# A minibinder against pyrroline-5-carboxylate reductase

A methionine sits on a short, proline-rich helix of the target, beside a strand whose backbone is open to hydrogen bonding. The target is pyrroline-5-carboxylate reductase from Pseudomonadota, an enzyme of proline synthesis, and a helical minibinder of 93 residues lies across this patch.

Target sequence: MRSFADLPEYDDGVAVSTQISRAPMINLGVIGTGQFASYFIGGLRRGGYDGEVLLAPRNADVASTLACKHDCVVAASAQEVLAGADVILLSVRPEYAEAALANLSWEGRHTILSAMAGIPIDDLRALLPGVGGIHLIMPGSYIETAPGPIPLYPPAPELMPLLSCIGDVIALPNEGAFNAAMVSLCASTWIYDLADVLASELERHGLEPDAARALTLSNIAGPASFALGLPGRSLLDISAGIATEGTFTRTGLDHLKACCFDAPWREAIARLAESLRPGA

Starting binder: MAVPDPNSPEYRAVLARLELLNRMQRSLIYAKAVYTGPGRVPITPEGRAHYDAFYDAAKAEFRILKRIVRNDPQFRPLLPLLYSFDESFFEED

This is the structural model for those sequences.
């Protein structure tokens, strides 16, 4: 069994403050300097990653702005990005992927993180001959401000130190499971619409808008955080333990169930899943 | 000296380490489930070495943070977070 204490940056006996202030020293190359790259790099820096980030210069103004914001280096070319980094984030718009990646020389040391939605791994292998590994990744944009889930397929143990800076690395067993996780990201946005309904009802009952918003959001985040601390506990068991017979909580829940509140959510998910189905 | 100050750099640093360690533990659990569960993804020897190194780092960090938080009153409000960890996961092998 090997300890991180055997790595140059770990010292088991004296590393209290240095362990906290250090992210893993993996250089990151970025091809595609759009909004996803900005959120991803921002999340890494917020999480304490202080390694070198090399940006491809496709749009010089955008790349320079991102470099100033997050302490990155703009390379002279995409090929120089590949020379300087072993981990490569691909975040160009999917329709431009073939053109953006044309005529690049890839090596077995390159590990690819693709955030290009809709491009399956088999297509990426054809675009990226000779790379050592290809992984699909899709964290939400909110990772810039707070840790969040990081769907990843296939697992990449070598990237866990880097990615844990921005959230829980949720390794997935197949590409279908990864696509389902992308549906979950979309559904996370629908939480804002639910929160608006709940906050609006609190306002109707006399709460000031700021208080209604704060109470609503805290009562979404709190249960989520509580449940994350109980990974073996069914979500319905948690609910049943609170919404016991005769409580106000149970009365409200019974009404929601009588209205089939789950059916619109299932239909919305089904429509997204139709969009992700192969062979359409 | 021994009074907790949630805004102090020392308190924030220890809190950040505990939060990162929590993500490390969950990430290791998720990966292990994929490598060992039904329909598992094969793990290469290199991947296994990286997993083991990350596990060992998390285990070592847990040992250090346990000592720090239990022995220094300024971190006492962090004890509930320390106790939320699945210690049995770090006692494997």
């Amino acid at each position: 069994m090997r300890s991180f204490a055997d790595l140059p940056e770990y010292d088991d006996g004296v590393a209290v403050s240095t362990q906290i202030s250090r992210a893993p020293m993996i250089n990151l190359g970025v091809i595609g300097t759009g909004q996803f790259a900005s959120y991803f790099i921002g999340g890494l820096r917020r999480g304490g990653y202080d390694g070198e980030v090399l940006l491809a210069p496709r749009n010089a103004d955008v790349a320079s702005t991102l470099a100033c914001k997050h302490d990155c280096v703009v390379a002279a070319s995409a090929q120089e990005v590949l020379a300087g980094a072993d981990v490569i984030l691909l975040s160009v718009r999917p329709e431009y992927a073939e053109a953006a990646l044309a005529n690049l020389s890839w090596e077995g040391r390159h590990t690819i993180l693709s955030a290009m939605a809709g491009i399956p791994i088999d297509d990426l292998r054809a675009l990226l001959p000779g790379v050592g590994g290809i992984h699909l990744i899709m964290p939400g944009s909110y990772i810039e401000t707070a840790p969040g889930p990081i769907p990843l397929y296939p697992p990449a143990p070598e990237l866990m130190p880097l990615l844990s800076c921005i959230g829980d690395v949720i390794a997935l067993p197949n590409e279908g499971a990864f696509n389902a996780a992308m549906v979950s990201l979309c559904a996370s946005t629908w939480i804002y619409d639910l929160a608006d309904v709940l906050a609006s009802e609190l306002e109707r009952h006399g709460l000031e808008p700021d208080a209604a918003r704060a109470l609503t959001l805290s009562n979404i985040a709190g249960p989520a955080s509580f449940a994350l601390g109980l990974p073996g506990r069914s979500l319905l068991d948690i609910s049943a333990g609170i919404a016991t017979e005769g409580t106000f909580t149970r009365t409200g829940l019974d009404h929601l169930k009588a209205c089939c509140f789950d059916a619109p959510w299932r239909e919305a998910i089904a429509r997204l899943a139709e969009s992700l189905r192969p062979g359409a | 000296m021994a009074v907790p100050d949630p805004n102090s750099p020392e308190y924030r640093a220890v809190l950040a380490r505990l939060e990162l360690l929590n993500r490390m533990q969950r990430s290791l659990i998720y990966a292990k489930a994929v490598y060992t569960g039904p329909g598992r993804v094969p793990i290469t020897p290199e991947g296994r070495a990286h997993y083991d190194a990350f596990y060992d780092a998390a285990k070592a960090e847990f040992r250090i943070l346990k000592r720090i938080v239990r022995n220094d009153p300024q971190f006492r409000p962090l004890l509930p977070l320390l106790y939320s960890f699945d210690e049995s996961f770090f006692e494997e092998d």

Every structure here is computed, and every binding verdict is a prediction from the modeled interface, not a measurement. Each trial makes one or more swaps in the incumbent, the best binder so far.

## The edges of the site

Trial 1 makes the swap G47E in the binder's second helix, where glycine grazes target P157. So edited, the binder is predicted to bind far less strongly. E47 finds no steady partner, and the pose shifts, taking binder Y35 off target P155 and P157. The added bulk may disturb the seating here.

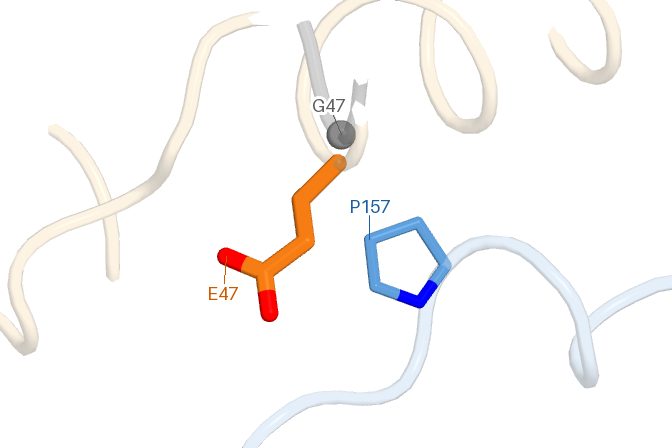
G47E beside target P157, with the old side chain gray, the new one orange and target residues blue. In every panel, a dashed line is a polar contact in that particular model; the description keeps to bonds found in a majority of the models.

Trial 2 combines R17E, A53V and D56E. Binder R17 hydrogen-bonds to the backbone of target V16 and packs against V16 and I20, while the other two have no steady contact. The predicted result is a heavy loss relative to the incumbent. No reliable pose emerges. Glutamate cannot donate arginine's hydrogen bond, though any of the swaps could be responsible.

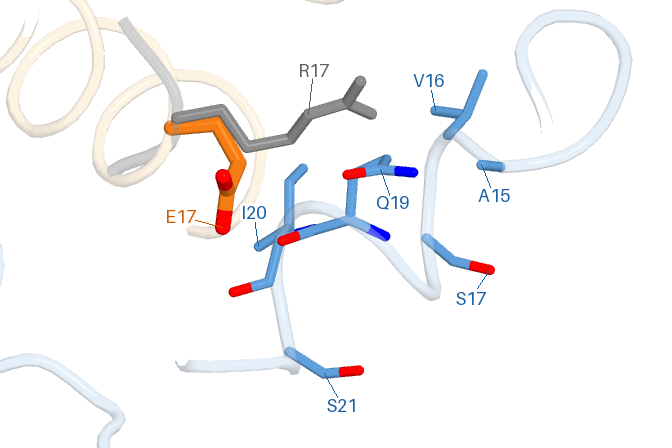
R17E, overlaid on the earlier pose, near target V16 and I20.

## Along the strand and the methionine

Trial 3 tests R23Q. This first-helix arginine lies against target P147 and G167 and hydrogen-bonds to the S164 backbone. The swap severely compromises predicted affinity, leaving no dependable pose. Glutamine can donate hydrogen bonds, but probably lacks the reach to span these residues.

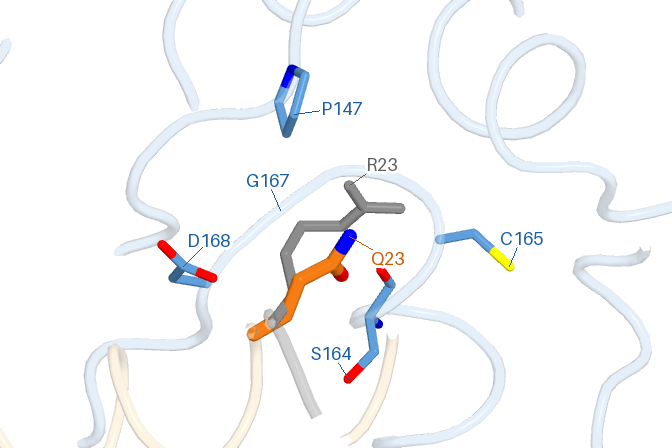
R23Q near target P147, S164 and G167.

Trial 4 brings S27G, L28F and E61S. Binder S27 hydrogen-bonds to the backbone of target V169, L28 rests on the methionine, M160, and E61 brushes Q19. Judged against the incumbent, the set confers greatly diminished binding in the model. The binder docks differently, with G27 off the strand, F28 on target P161 and S61 grazing A23 and M25. Losing the serine hydroxyl is one plausible cause.

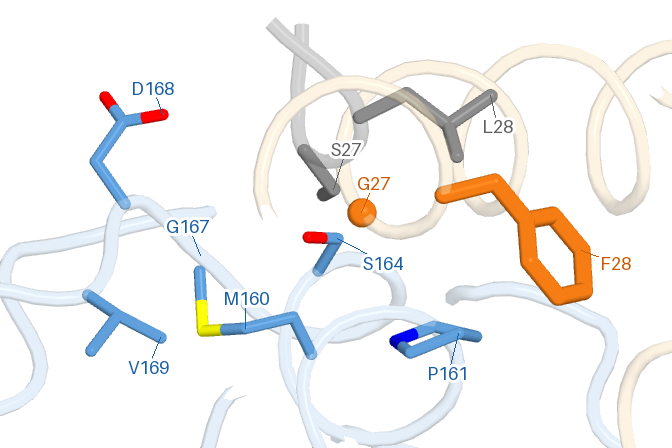
S27G and L28F near target M160, P161 and V169.

Trial 5 makes F54S in the second helix, where the ring covers target F4, M160 and P161. This binder is expected to engage far less tightly than the incumbent, and it finds no trustworthy pose. A small polar serine presumably leaves that greasy surface uncovered.

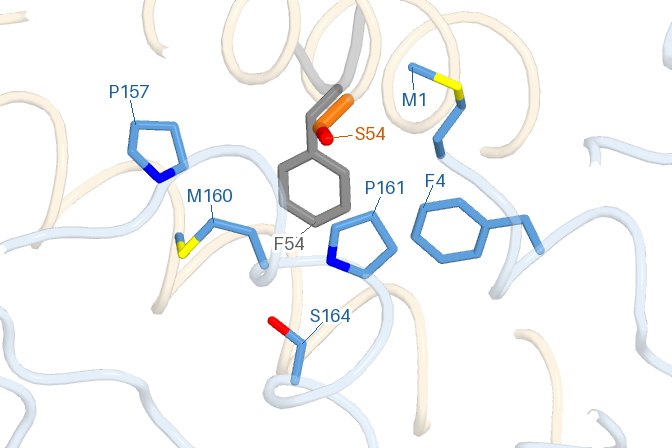
F54S facing target F4, M160 and P161.

## The first helix and the target's prolines

Trial 6 tries V34W. The binder's valine nestles among target P155, A171, L172 and P173. With this swap, binding is predicted to be much weaker. The model cannot place the binder with confidence, which suggests that the hollow is too small for a larger side chain.

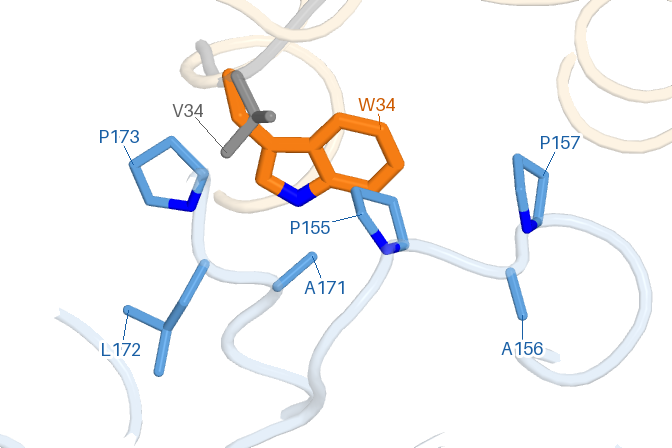
V34W among target P155, A171, L172 and P173.

Trial 7 makes M24R, replacing a first-helix methionine that only skims target S164. The predicted result is a gain, and this variant becomes the incumbent. R24 packs against S164 and hydrogen-bonds both to it and to the target's P161 backbone. As the pose shifts, binder Y51 reaches target M160, while binder L20 and L28 lose their packing. Arginine probably helps by offering donors to oxygens that methionine cannot satisfy.

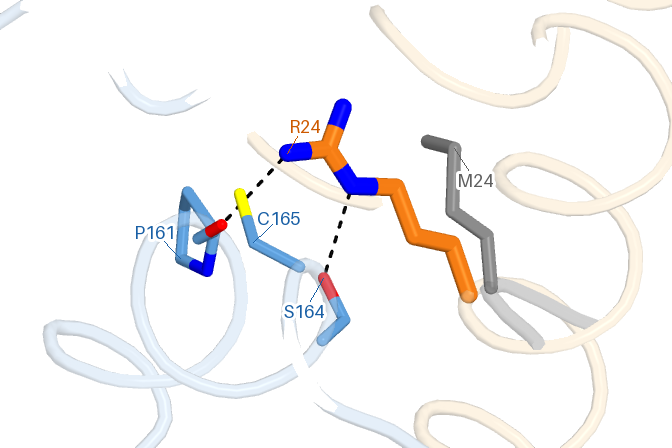
M24R beside target P161, S164 and C165.

Trial 8 tests H50L, across the site in the second helix, where histidine leans on target P157 and E158. The swap spares predicted affinity without improving it, so it is not kept. Leucine touches the same residues, hinting that packing matters more here than polarity. Binder L28 regains target M160, while binder Y51 slips off it and P157.

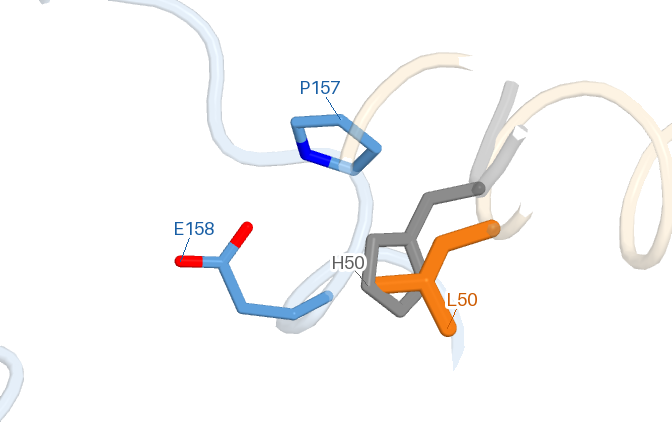
H50L beside target P157 and E158.

Trial 9 joins L20V, S27E and V34L. Binder L20 now just grazes target G47, S164 and C165, S27 holds the V169 backbone, and V34 fills the hollow by P173. Against the incumbent, modeled binding falls sharply, with no credible pose. Glutamate may be too long for the serine's place and cannot donate its hydrogen bond, but leucine could also crowd the hollow.

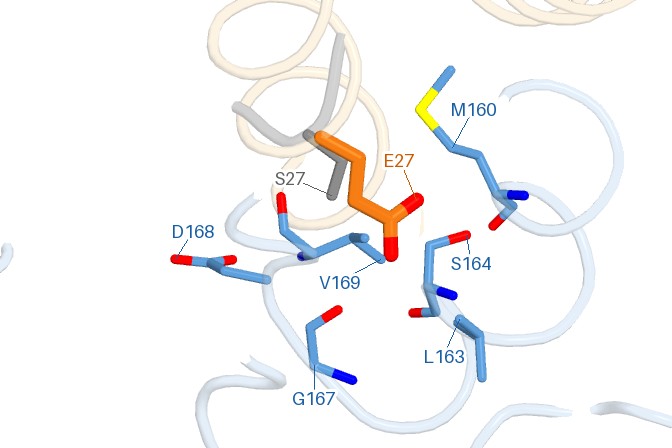
S27E, overlaid on the earlier pose, near target S164, D168 and V169.

Trial 10 combines Y30E, Y35M and I64V. Binder Y30 lies on target I170, Y35 on P155 and P157, and I64 barely reaches G13. The variant is predicted to hold far less tightly than the incumbent. E30 sits against target M160, M35 keeps only P157, and V64 has no steady contact. Binder S27 also loses its bond to the strand, so the aromatic rings may help keep the helix aligned.

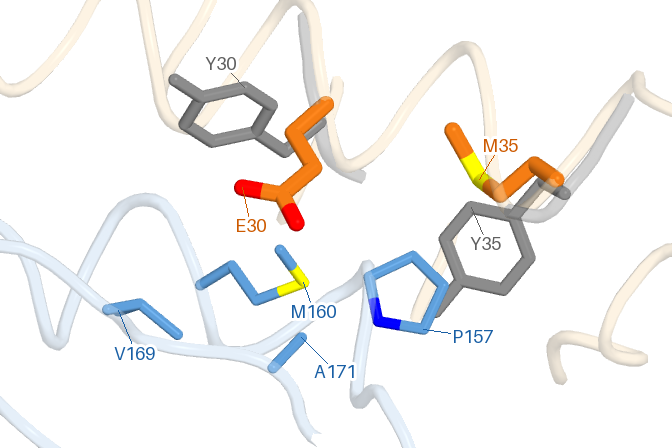
Y30E and Y35M near target P157, M160 and V169, with the old binder overlaid on the new pose.

Trial 11 makes R26H, A31V and V34L. Binder R26 forms a salt bridge with target D168, A31 touches M160, and V34 sits in its hollow. With these swaps, the binder should bind far less strongly, by the model's estimate. H26 offers only a hydrogen bond in place of the salt bridge, V31 touches target M160 and A171, and L34 misses P155. Weaker charge pairing and crowding could both contribute.

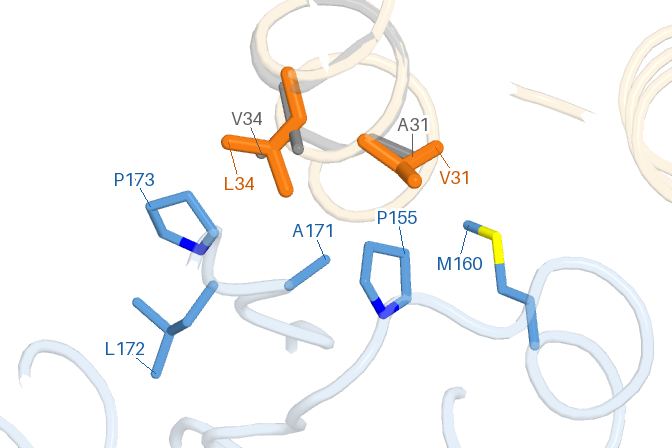
V34L and A31V near target P155, M160 and A171, with the old binder overlaid on the new pose.

## The binder's loop

Trial 12 brings V41I, G47E and R76A. In the binder's loop, V41 touches target P173, while G47 skims P157 and third-helix R76 has no steady contact. The computed result is a gain, and all three swaps pass into the new incumbent. I41 spreads across target Y153, P154, P155 and P173, E47 packs against P157, and A76 stays out of contact.

Isoleucine's extra carbon suits this nonpolar ledge, although no swap can be credited alone. G47E lost by itself in trial 1, so its effect may depend on the surrounding sequence and pose.

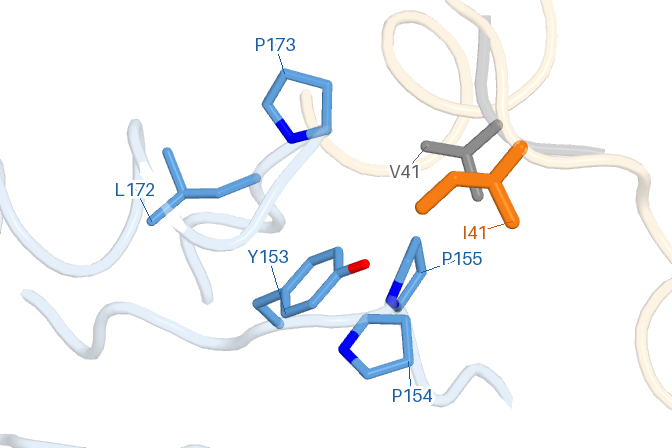
V41I beside target Y153, P154, P155 and P173.

## The length of the first helix and its neighbor

Trial 13 tests Y30V, removing the binder ring that lies on target I170. The swap badly compromises predicted affinity, and no convincing pose remains. Like glutamate in trial 10, valine lacks a broad flat face, so being hydrophobic is apparently not enough.

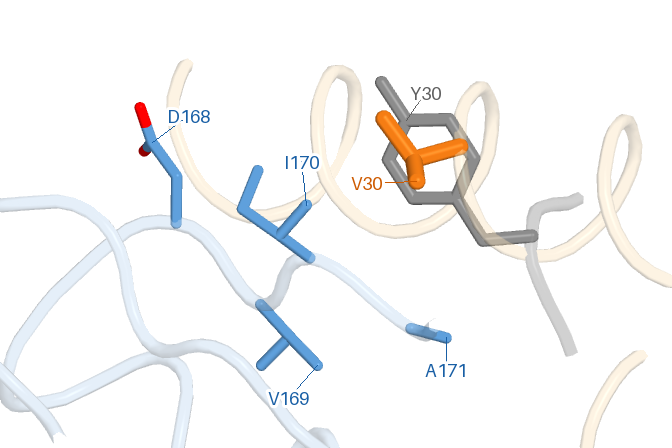
Y30V beside target D168, V169 and I170.

Trial 14 combines R17L, R23T and A31N. Binder R17 now only brushes target V14, R23 still touches P147 and G167 and bonds to the S164 backbone, and A31 meets M160. Judged against the incumbent, predicted binding is greatly diminished, and the pose is unresolved. Shortening R23 is a likely contributor, given trial 3, though polar asparagine may also suit the methionine poorly.

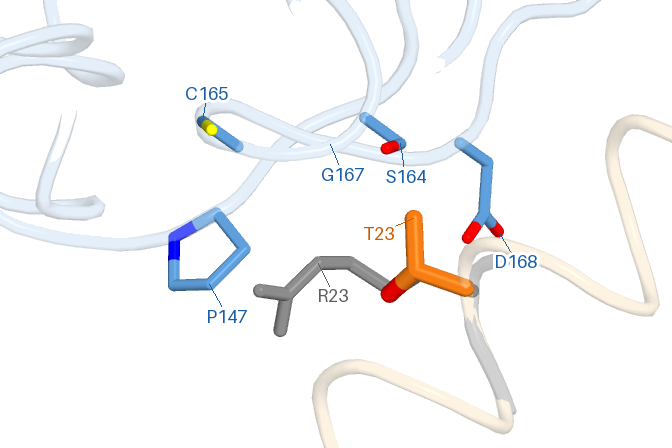
R23T, overlaid on the earlier pose, near target P147, S164 and G167.

Trial 15 makes V14Q at a binder position with no steady target contact. This variant is expected to engage much less tightly than the incumbent. Q14 grazes target Y10, and the pose shifts, loosening binder A31, V34 and Y35 from target M160, P155 and P157, respectively. The local contacts do not explain so large an effect.

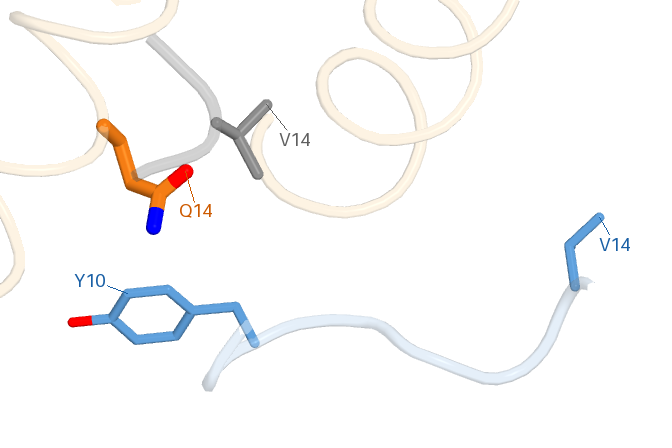
Binder swap V14Q near target Y10 and V14.

Trial 16 joins S27T, H50Y and I68K. Binder S27 bonds to the target's V169 backbone, H50 rests on P157 and E158, and I68 has no steady target contact. So edited, the binder is predicted to bind far less strongly, and no firm pose is found. Threonine's methyl or tyrosine's ring might crowd the interface, or lysine might unsettle the binder's fold.

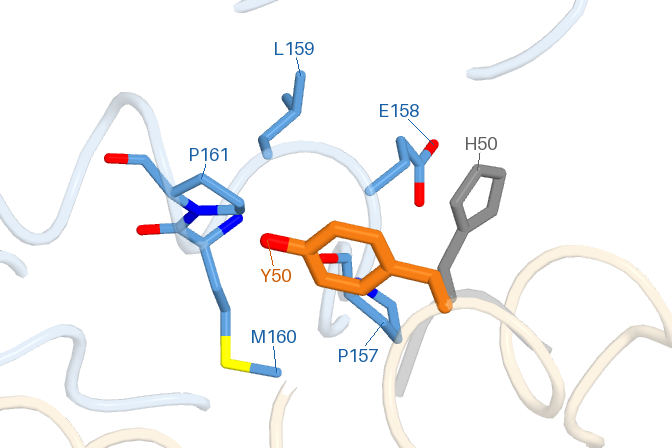
H50Y, overlaid on the earlier pose, near target P157 and E158.

Trial 17 tests E10Q, early in the first helix, where glutamate has no steady target partner. The predicted result is parity with the incumbent, which stays. Glutamine finds no partner either, so this charge appears to matter little.

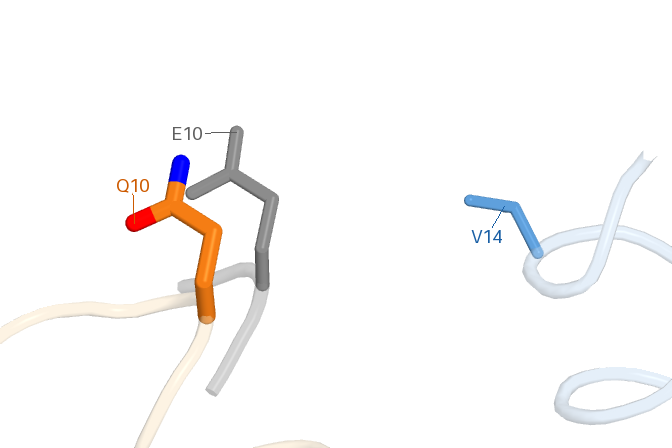
E10Q with target V14.

## What the target asks of a binder

The best design comes from trial 12 and carries M24R, V41I, G47E and R76A. Its interface is modeled with confidence, and it is predicted to bind far better than the starting binder.

Final binder: MAVPDPNSPEYRAVLARLELLNRRQRSLIYAKAVYTGPGRIPITPEERAHYDAFYDAAKAEFRILKRIVRNDPQFAPLLPLLYSFDESFFEED

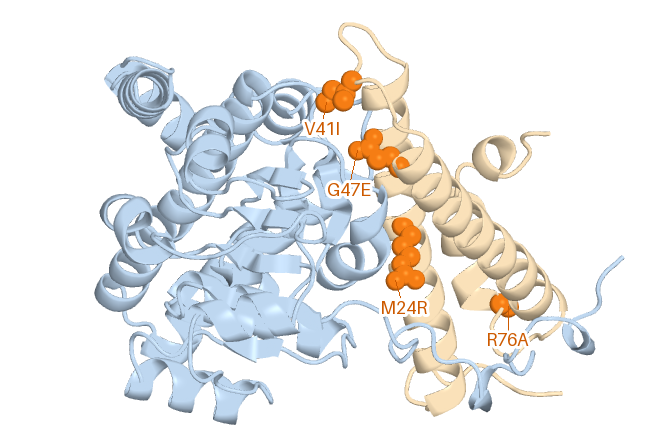
The final complex, with the target pale blue, the binder pale orange and side chains that differ from the start as orange spheres.

The predictions favor long hydrogen-bond donors at binder positions 23 and 24, where arginines reach target S164 and the P161 backbone. They also favor keeping R26 opposite target D168 and a small hydroxyl at 27 for the V169 backbone, though neither position was changed alone.

Around these polar anchors, they favor fitted nonpolar surfaces: binder Y30 on target I170, F54 and little A31 on M160, compact V34 in the hollow by P173, and Y35 and I41 over the prolines. Support is firmest for Y30, V34 and F54, each tested singly. Binder position 50 accepts histidine or leucine.

The changes to avoid, by these predictions, are shortening R23, stripping the rings from binder positions 30 and 54, enlarging V34, and assuming that a residue outside the interface, such as binder V14, is free to change.